The target is a lytic transglycosylase from Thiothrix.

Target sequence: MPKMRKKLSQWICVQFLMCMSGVLFTANVQAGLRTCDQNSPTTIRQKASAYQNLINAASYQYGVSADLIQAVITAETCFRPRAVSHKGAYGLMQLMPATARRFGATDKSVTHNVHAGTRYLRWLLDRYNGSVYHAVAAYNSGEGTVDRHGWNVPYQETRRYLVQVINAYRKLSSNRGQVVFAPNLQAAAQFQQASFVQDQLYPNQAVRTVEVDEPVVKGKRLRSTSAERVLTPQAVEKRLLPSCKLASSKLNKTTSYKDKQGTRTFFYTVKDNDSMDRISRVTGSSKIMIKRYNDMENKRATIKPDQVLKVSECSL

Starting minibinder: MIELDSVEDFLDYQIGSLPEVTADDIYDFMVFILSLPNYSMEEKLSLIDKVFERAAEKERRSR

This is the structural model for those sequences.
């Protein structure tokens, strides 16, 4: 749930006041500064045009969508071919030198950068059963991190990177409702096609590793408990829900929606100085249920202002 | 109490309540959408697309 609504608005107010003081030199208060993914698809394609034959060749050779390659380049460098990060990542696809060598680059040319970066994307897609969300998160944060956390990793840089890549990718794809997923369909169809799609639905769960063509790097850090990856048996939960007439009569200060099956889910946005006891009192939902809905049982879970909590649900 | 008739209306309400929509907000919406029960992946990707479009519309109107 959104965790920064009020904090972000107050942060913006502080930046406005600093701008009015006339002492501001930093680019972080420059209004209208956007990330490259926020450009129109026409502008992104124009920036990509100088590299289109190279991107198409890498796409064909490694079986990675040209639109995904372009989306990664959009997020990494906005098509600046000589970009170097403070950590030494270089070129259009921002490869660390060791990663570039691992995936076949023998020099720092644009051609080798795009081919090695695309081959790395292919390797990650194979590792994560074609999941674009996992592969893109791992491209930025490393596969070790994504193996532990799934694609919903705890790093703000990686989270923003994923947003930028997905935004560019959806704009560039003519079939944006169909493919945020670049599968090896023959392998997926044989073993886990339906389960593979469902794995993308649970971003906080560990991912079962797959074999890749590289020398064996086993993802054995995933324990057998990761094999209990829950793809959600919603039908069971629906049968246990109270009626919505009863729920609505007991709840206050909530926002809710009704899903396609008639289940209504109720939310509360945490305010400054809230506690679980206060939230339970003002909403009318029990503290035990709120903790259960939000996976806060048996943890020193803290709540933060602007956190959105599920507090109840009902069915007709 | 605010009772909305669809997840689309809920997302529109949440976006409308923000002074601006940041990448962090969009990320949280993506996590929320991908965690929805009873929605297909196609439906979830459509909802994600709408979040990006609504955020872009809001940014343009605030200029």
């Amino acid at each position: 749930m959104p965790k920064m609504r009020k904090k972000l608005s107050q942060w913006i107010c502080v930046q406005f006041l600093m701008c009015m003081s006339g002492v501001l030199f930093t680019a972080n208060v420059q209004a209208g500064l956007r990330t490259c993914d926020q450009n129109s698809p026409t502008t992104i394609r124009q920036k990509a045009s100088a590299y289109q034959n190279l991107i198409n060749a890498a796409s064909y050779q490694y079986g990675v969508s040209a639109d995904l390659i372009q989306a990664v380049i959009t997020a990494e460098t906005c098509f600046r071919p000589r970009a170097v990060s403070h950590k030494g990542a270089y070129g259009l696809m921002q490869l660390m030198p060791a990663t570039a060598r691992r995936f076949g680059a023998t020099d720092k040319s644009v051609t080798h950068n795009v081919h090695a970066g695309t081959r790395y994307l292919r390797w990650l897609l194979d590792r994560y059963n074609g999941s674009v969300y996992h592969a893109v998160a791992a491209y930025n944060s490393g596969e070790g991190t994504v193996d532990r956390h799934g694609w919903n990793v705890p790093y703000q840089e990686t989270r923003r990177y994923l947003v930028q890549v997905i935004n560019a990718y959806r704009k560039l794809s003519s079939n944006r409702g169909q493919v945020v997923f670049a599968p090896n369909l023959q392998a997926a169809a044989q073993f886990q096609q339906a389960s593979f799609v469902q794995d993308q639905l649970y971003p906080n769960q560990a991912v079962r590793t797959v074999e890749v063509d590289e020398p064996v790097v086993k993802g054995k850090r995933l324990r057998s408990t990761s094999a209990e990856r829950v793809l959600t048996p919603q039908a069971v939960e629906k049968r246990l829900l109270p009626s919505c007439k009863l729920a609505s009569s007991k709840l206050n200060k909530t926002t809710s929606y009704k899903d396609k099956q008639g289940t209504r889910t109720f939310f509360y946005t945490v305010k400054d100085n809230d506690s679980m006891d206060r939230i339970s009192r003002v909403t009318g939902s029990s503290k035990i249920m709120i903790k259960r809905y939000n996976d806060m049982e048996n943890k020193r879970a803290t709540i933060k202002p602007d956190q959105v909590l599920k507090v109840s649900e009902c069915s007709l | 109490m605010i009772e909305l008739d669809s997840v689309e209306d809920f997302l529109d309400y949440q976006i409308g309540s923000l002074p601006e929509v940041t990448a962090d907000d969009i990320y949280d919406f993506m996590v929320f959408i991908l965690s929805l029960p009873n929605y297909s992946m196609e439906e979830k990707l459509s909802l994600i697309d709408k979040v990006f479009e609504r955020a872009a519309e809001k940014e343009r109107r605030s200029r």

All structures and binding outcomes described here came from computational prediction, and none was measured.

The first variant combined p.Glu20Tyr and p.Tyr39Lys. In the binder's loops, Glu20 had no lasting contact, while Tyr39 lay against target Asp259 and Lys260. The variant was predicted to be strongly affinity-lowering. The binder adopted a different pose, with Tyr20 against target Trp11 and Lys39 unengaged. A lysine may have been a poor substitute for a ring beside the positively charged Lys260, though either replacement could have been responsible.

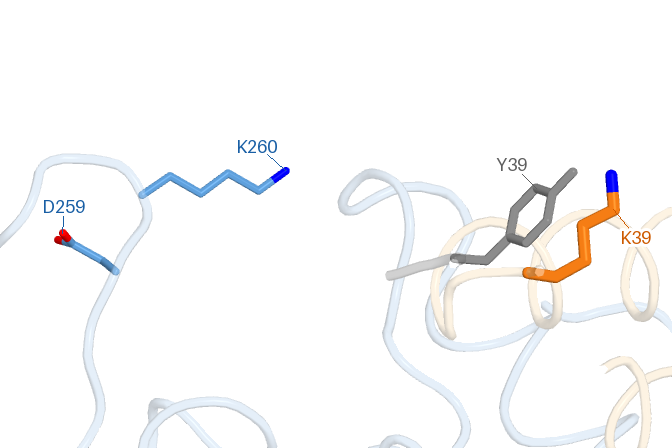
The p.Tyr39Lys site with target Asp259 and Lys260, showing the old side chain in gray, the new one in orange and target residues in blue. Throughout, dashed lines are the polar contacts of just the one model drawn; the text follows the consensus of the predictions, so the two can differ.

The starting design next received p.Pro19Leu, p.Phe29Asp and p.Pro37Ser. Of the old residues, only Pro37 reached the target, grazing Gln234. Where these replacements were made, predicted affinity slipped. The pose shifted, and none of the new side chains found a steady partner. The contacts explained little, but losing two loop prolines may have loosened the binder itself.

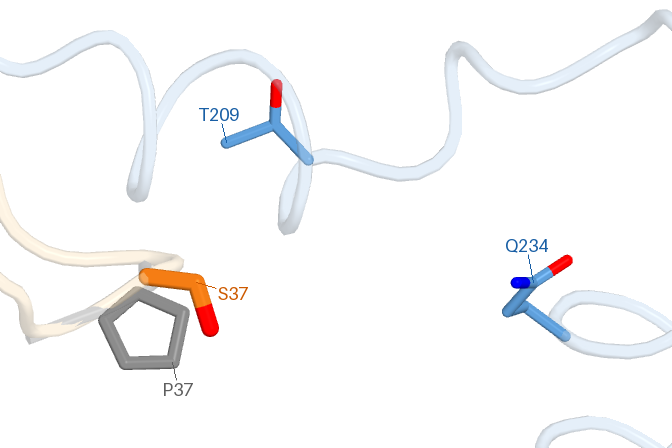
The p.Pro37Ser site with target Thr209 and Gln234.

Both p.Ala23Ile and p.Tyr27Phe fell in the binder's second helix. Ala23 had brushed target Arg160 and Val163, while Tyr27 lay against Trp151, Asn152, Arg159 and Val163 and hydrogen-bonded to Asn152. With this pair, predicted affinity rose, and the variant became the current lead. The binder settled into a new position, with Ile23 against target Tyr133, His134 and Trp151, and Phe27 among Val132, Ile166, Tyr169 and Leu185. A ring without a hydroxyl probably suited this largely nonpolar patch, and the two new sets of contacts apparently outweighed the loss of binder Asp24's salt bridge to target Arg160.

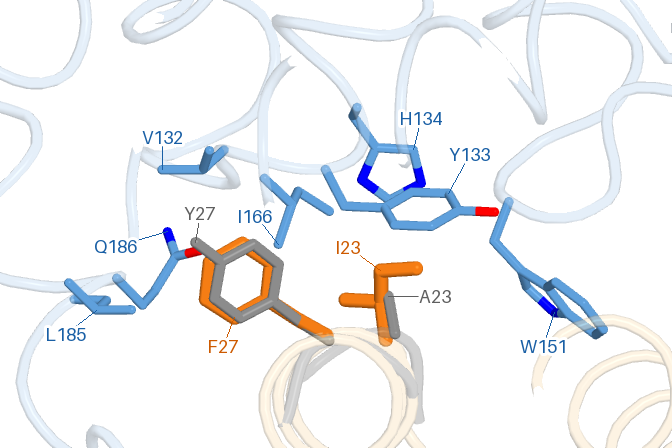
The p.Tyr27Phe and p.Ala23Ile sites with target Val132, Tyr133, His134, Trp151, Ile166 and Leu185.

To that lead were added p.Asp5Glu, p.Leu45Asn and p.Phe52Tyr. Asp5 had only just reached target Lys258 and Arg264, Leu45 rested on Arg160 and Val163, and Phe52 sat against Tyr133, Trp151 and Arg159. Carrying these, the modelled complex appeared far less stable. The longer Glu5 formed salt bridges with Lys258 and Arg264, but the pose moved: Asn45 hydrogen-bonded to target Arg170 and Ser174, Tyr52 went to Gln38 and Asn167, and Ile23 left its aromatic partners. The new polar bonds seemed not to repay the disrupted packing.

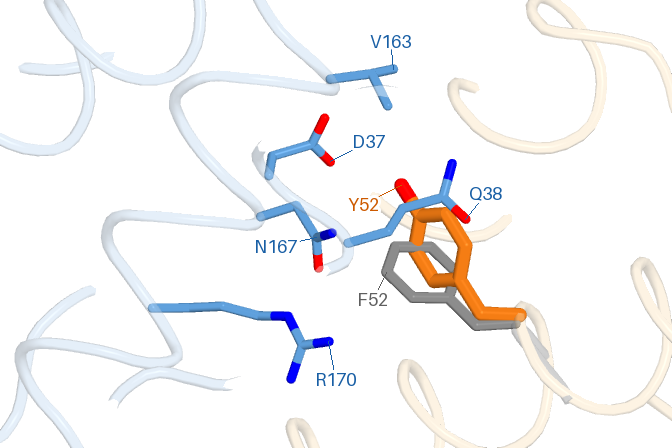
The p.Phe52Tyr site with target Gln38, Val163, Asn167 and Arg170.

Another variant brought together p.Glu3Leu, p.Tyr13Arg and p.Leu34Phe. Glu3 had hydrogen-bonded to target Ser248, Tyr13 covered Thr255, and Leu34 nestled against Ile166, Asn167 and Arg170, with a backbone hydrogen bond to the arginine. The set was predicted to be severely affinity-lowering. The binder could not be placed reliably, so there were no new contacts to interpret, and the blame could not be divided among three interface positions.

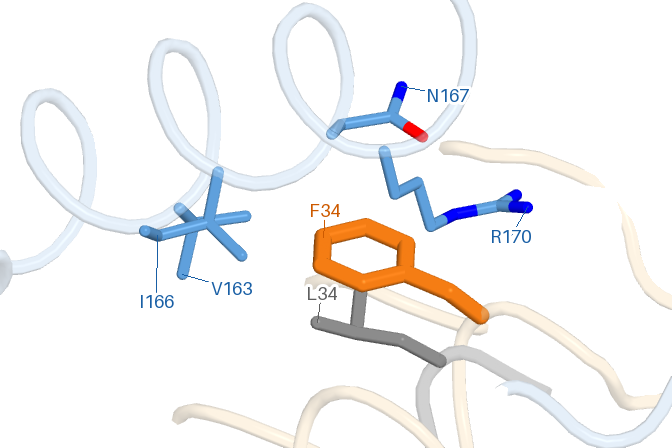
The p.Leu34Phe site with target Val163, Ile166, Asn167 and Arg170.

Then p.Asp5Glu and p.Phe52Tyr were tried with Leu45 intact, again replacing the aspartate near target Lys258 and Arg264 and the ring against Tyr133, Trp151 and Arg159. Where this pair was introduced, computed affinity dropped steeply. Glu5 made both salt bridges, but Tyr52 moved to target Val163, Ile166, Asn167 and Arg170, hydrogen-bonding to the Val163 backbone, and Ile23 was again displaced. Asn45 was therefore not needed for the earlier loss. Since Ile23 and Phe52 had shared Tyr133 and Trp151, an added hydroxyl may have overcrowded that spot.

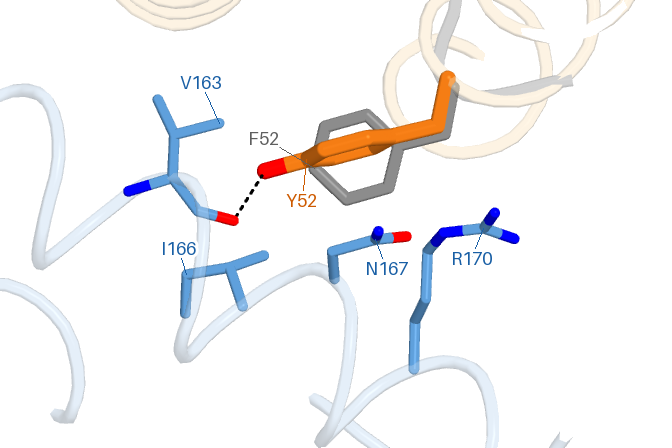
The p.Phe52Tyr site with target Val163, Ile166, Asn167 and Arg170.

The replacements p.Tyr39Asn and p.Asp49Ser removed the ring beside target Asp259 and Lys260 and a salt bridge to Arg160. With these, predicted affinity fell sharply. Asn39 held nothing, Ser49 merely grazed target Arg170, and Ile23 lost its aromatic partners as the pose shifted. The small, neutral side chains probably offered neither the ring's surface nor the aspartate's charge.

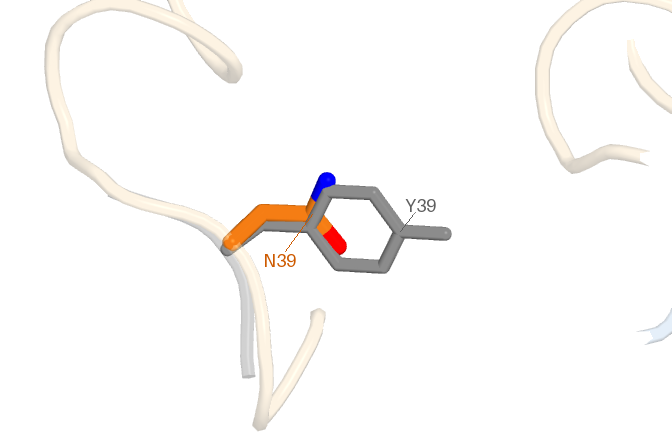
The p.Tyr39Asn site, with no target residue close enough to be drawn.

In the second helix, p.Phe32Asn and p.Ser35Met were paired. Phe32 had contacted target Val180, Phe181, Tyr257 and Phe267, while Ser35 lightly touched Arg170 and residues 178 to 180. Carrying both, the predicted complex looked much less stable than the current lead. Asn32 made no steady contact, Met35 leaned on target Arg170, and Phe27 lost Val132, Tyr169 and Leu185 while gaining Tyr133. Taking a large ring from hydrophobic surroundings was a plausible cause, though it was not isolated.

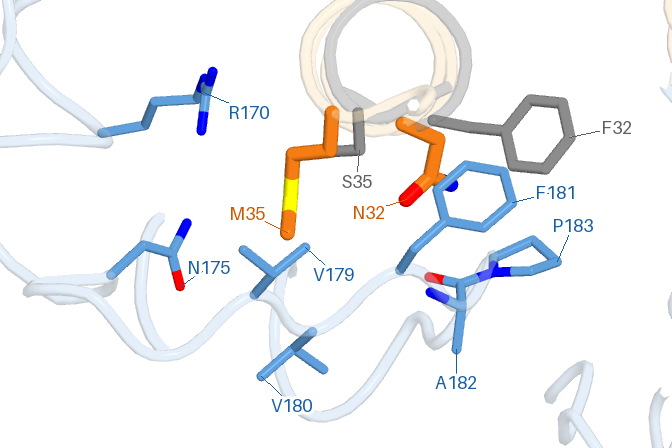
The p.Ser35Met and p.Phe32Asn sites with target Arg170, Val179, Val180 and Phe181.

The next combination was p.Val31Trp, p.Met41Thr and p.Ala56Lys. Val31 had sat against target Arg170 and Leu185, Met41 against Gln38, and Ala56 at the edge of Trp151 and Asn152. The variant was predicted to be heavily affinity-lowering. In a shifted pose, Trp31 kept only Arg170, Thr41 kept Gln38, and Lys56 met Trp151 and Asn152 but came close to target Arg159. That charge repulsion may have hurt, as may the bulk of Trp31, since nearby Phe27 lost target Tyr169 and Leu185.

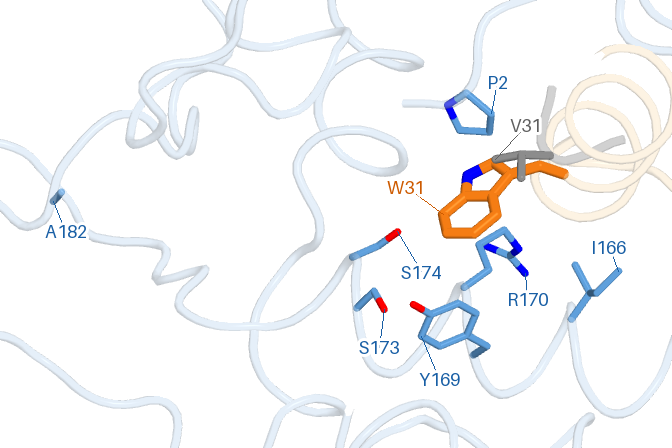
The p.Val31Trp site with target Ile166, Tyr169 and Arg170.

A further variant carried p.Gln14Tyr, p.Ile26Val and p.Leu34Phe. Gln14 had skimmed target Thr255, Thr269 and Val308, Ile26 rested on Tyr133 and Trp151, and Leu34 on Ile166, Asn167 and Arg170. Where these were made, modelled affinity declined greatly. Tyr14 engaged all three neighbors, hydrogen-bonding to Thr269, but the second helix was repositioned: Val26 went to target Val163, Phe34 went to Tyr133 and Trp151, and Phe27 lost most of its partners. Phenylalanine may have fitted the leucine's site poorly, although the shortened residue 26 could also have contributed.

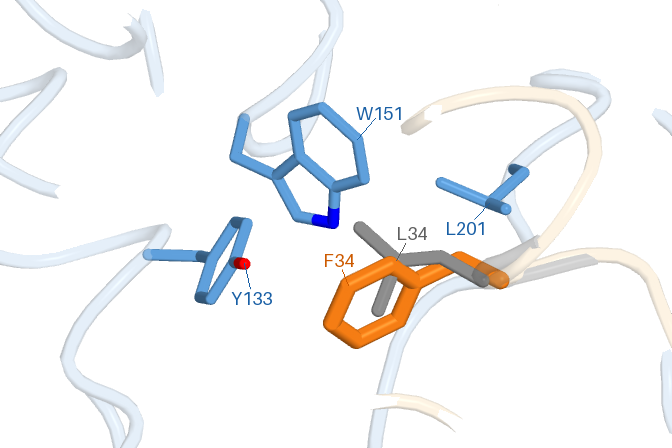
The p.Leu34Phe site with target Tyr133, Trp151 and Leu201.

The pair p.Asp5Glu and p.Phe52Tyr returned, now with p.Ile23Gly. Asp5 still lay near target Lys258 and Arg264, while Ile23 and Phe52 shared Tyr133 and Trp151, also touching His134 and Arg159 respectively. With all three, predicted affinity rose, and this variant became the current lead. Glu5 made its salt bridges, and this time Tyr52 stayed against Trp151 and Arg159 and hydrogen-bonded to Tyr133. Gly23 made only faint contact, but binder Val21 now met Trp151 and formed a backbone hydrogen bond with it, and Phe27 gained Tyr133. Glycine alone distinguished this variant from the pair that had fared so badly, suggesting that it made room for the tyrosine and let the neighboring loop approach.

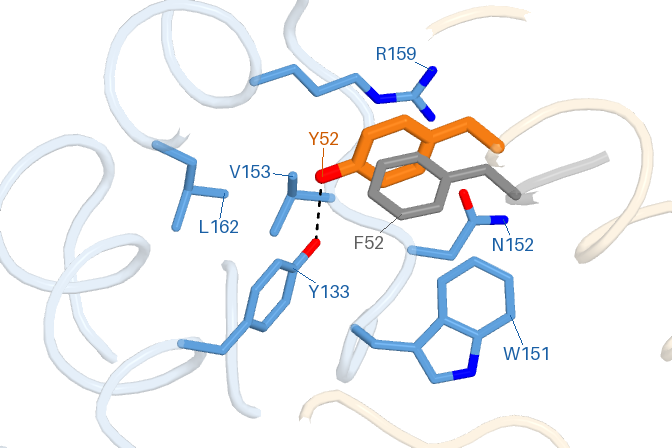
The p.Phe52Tyr site with target Tyr133, Trp151 and Arg159.

In the new lead, p.Leu34Gln and p.Tyr52Arg replaced the leucine against target Val163, Ile166, Asn167 and Arg170 and the ring at Tyr133, Trp151 and Arg159. Carrying them, the computed complex appeared far less stable. No dependable binding geometry emerged. On chemical grounds, glutamine would have put a polar amide on a partly hydrophobic surface, and arginine a like charge beside target Arg159.

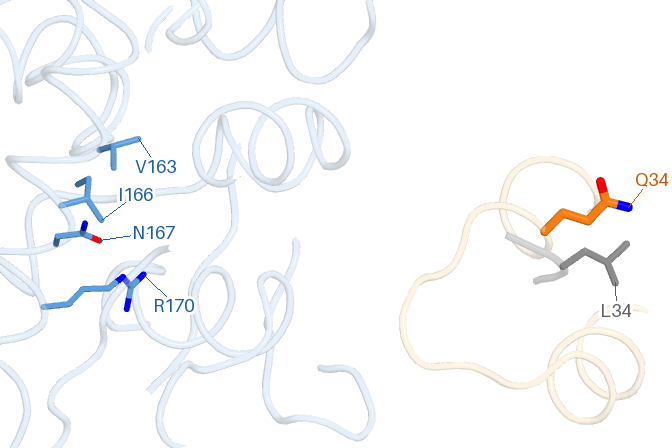
The p.Leu34Gln site with target Val163, Ile166, Asn167 and Arg170.

With p.Leu45Asn and p.Tyr52Phe, the binder gave up the leucine on target Arg160 and Val163 and the hydroxyl bonded to Tyr133. The variant was predicted to be affinity-preserving, and the current lead was retained. Asn45 kept Arg160, and Phe52 kept Trp151 and Arg159. The hydrogen bond to Tyr133 thus seemed dispensable, with the ring mattering more than its hydroxyl.

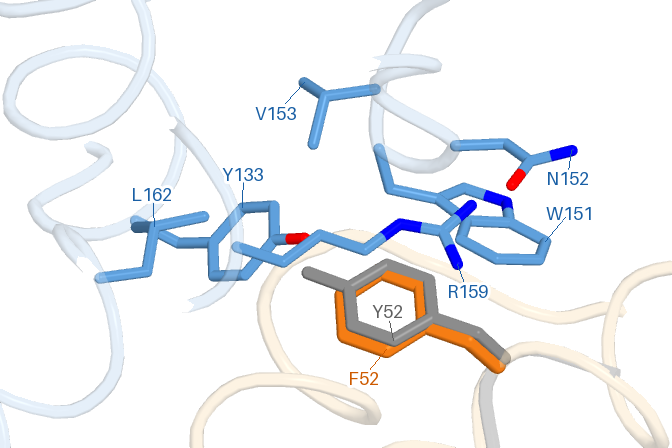
The p.Tyr52Phe site with target Tyr133, Trp151 and Arg159.

Next came p.Phe10Tyr and p.Asp24Glu. Phe10 had lain across target Thr255, Tyr257 and Phe267, and Asp24 just reached Ser131. Where these were made, predicted affinity was essentially preserved, and the lead did not change. Tyr10 kept the same partners, and Glu24 hydrogen-bonded to Ser131. That bond may have gained little over the ones both groups could make with water.

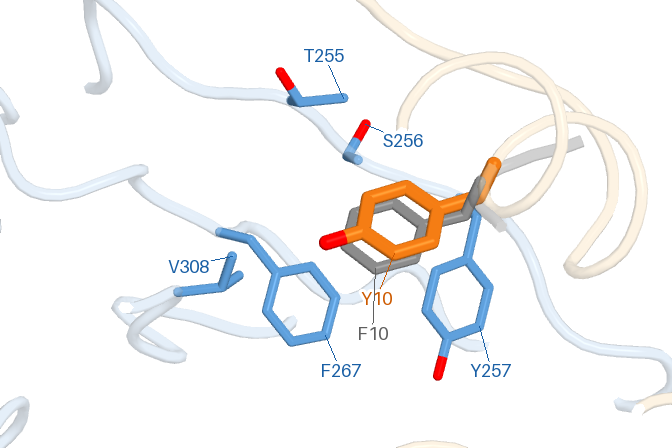
The p.Phe10Tyr site with target Thr255, Tyr257 and Phe267.

The replacements p.Gly23Ala and p.Phe27Tyr restored two starting residues. Gly23 had been close to target Tyr133, His134 and Trp151, and Phe27 among Val132, Tyr133, Ile166 and Tyr169. With this pair, expected affinity fell a long way. The helix resumed its original contacts, with Tyr27 hydrogen-bonded to target Asn152 and Asp24 paired with Arg160, while Val21 lost Trp151 and Ile26 lost Tyr133. Positions 23 and 27 together appeared to govern how this helix sat, perhaps because the hydroxyl favored a polar partner.

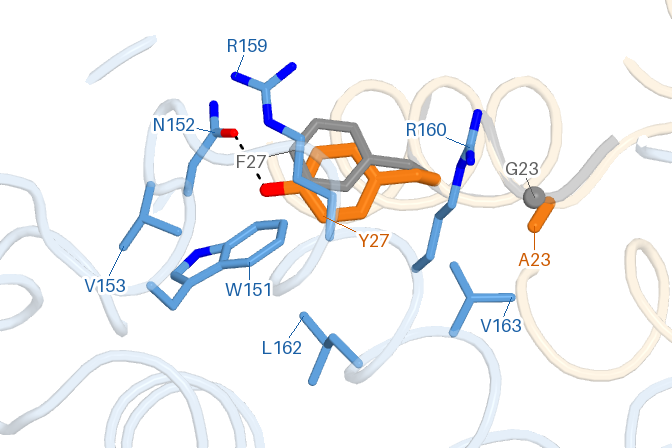
The p.Phe27Tyr and p.Gly23Ala sites with target Trp151, Asn152, Arg159, Arg160 and Val163.

Two rings were removed by p.Phe27Ala and p.Phe32Asn, the first from among target Val132, Tyr133, Ile166 and Tyr169, the second from beside Tyr257. Carrying both replacements, the modelled complex appeared much less stable than the current lead. The binder's position became uncertain, probably because neither small side chain could supply the lost hydrophobic surface.

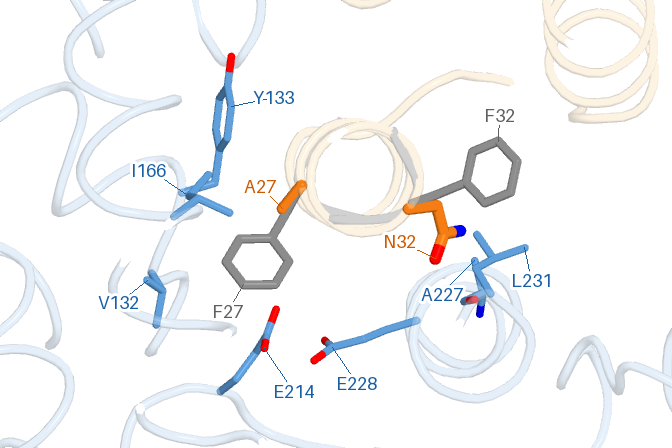
The p.Phe27Ala and p.Phe32Asn sites with target Val132, Tyr133 and Ile166.

The best design overall differed from the start by p.Asp5Glu, p.Ala23Gly, p.Tyr27Phe and p.Phe52Tyr. It was predicted to bind far better, through a confidently modelled interface.

Final sequence: MIELESVEDFLDYQIGSLPEVTGDDIFDFMVFILSLPNYSMEEKLSLIDKVYERAAEKERRSR

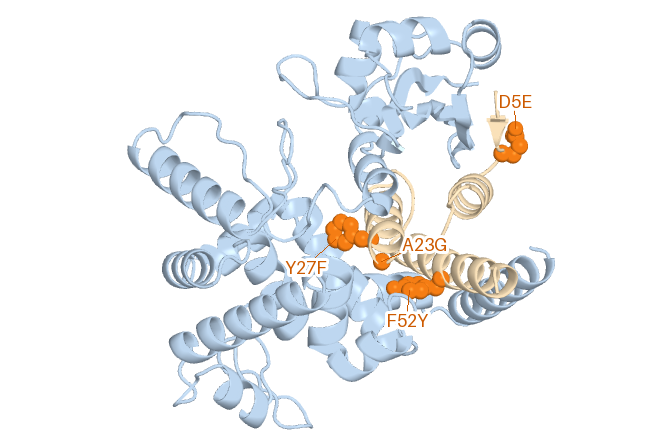
The final complex, with the target in pale blue, the binder in pale orange and side chains that differ from the start as orange spheres.

The predictions favored a binder that held two regions of this target. At the first, binder Ile2 and Leu4 paired backbone to backbone with the target strand at Thr254, Ser256 and Lys258. Around that pairing sat glutamate at binder position 5 for Lys258 and Arg264, either phenylalanine or tyrosine at 10, Phe32 against Tyr257, and Tyr39 beside Asp259 and Lys260.

At the second, mostly helical region, the predictions favored binder Phe27 among target Val132, Tyr133, Ile166 and Tyr169, Leu34 against Ile166 and Arg170, and Asp49 opposite Arg160. Target Trp151 was best served by binder Val21, Ile26 and an aromatic ring at 52, with glycine at 23 apparently leaving the necessary space.

They disfavored variants that paired Ile23 with Tyr52, put small or charged residues in place of the rings at 27, 32 and 39, altered Leu34, enlarged Val31, or brought positive charge near target Arg159. Each of these came alongside other replacements, so the individual preferences remained inferences. Across the variants, added hydrogen bonds and salt bridges did not make up for unseating the second helix.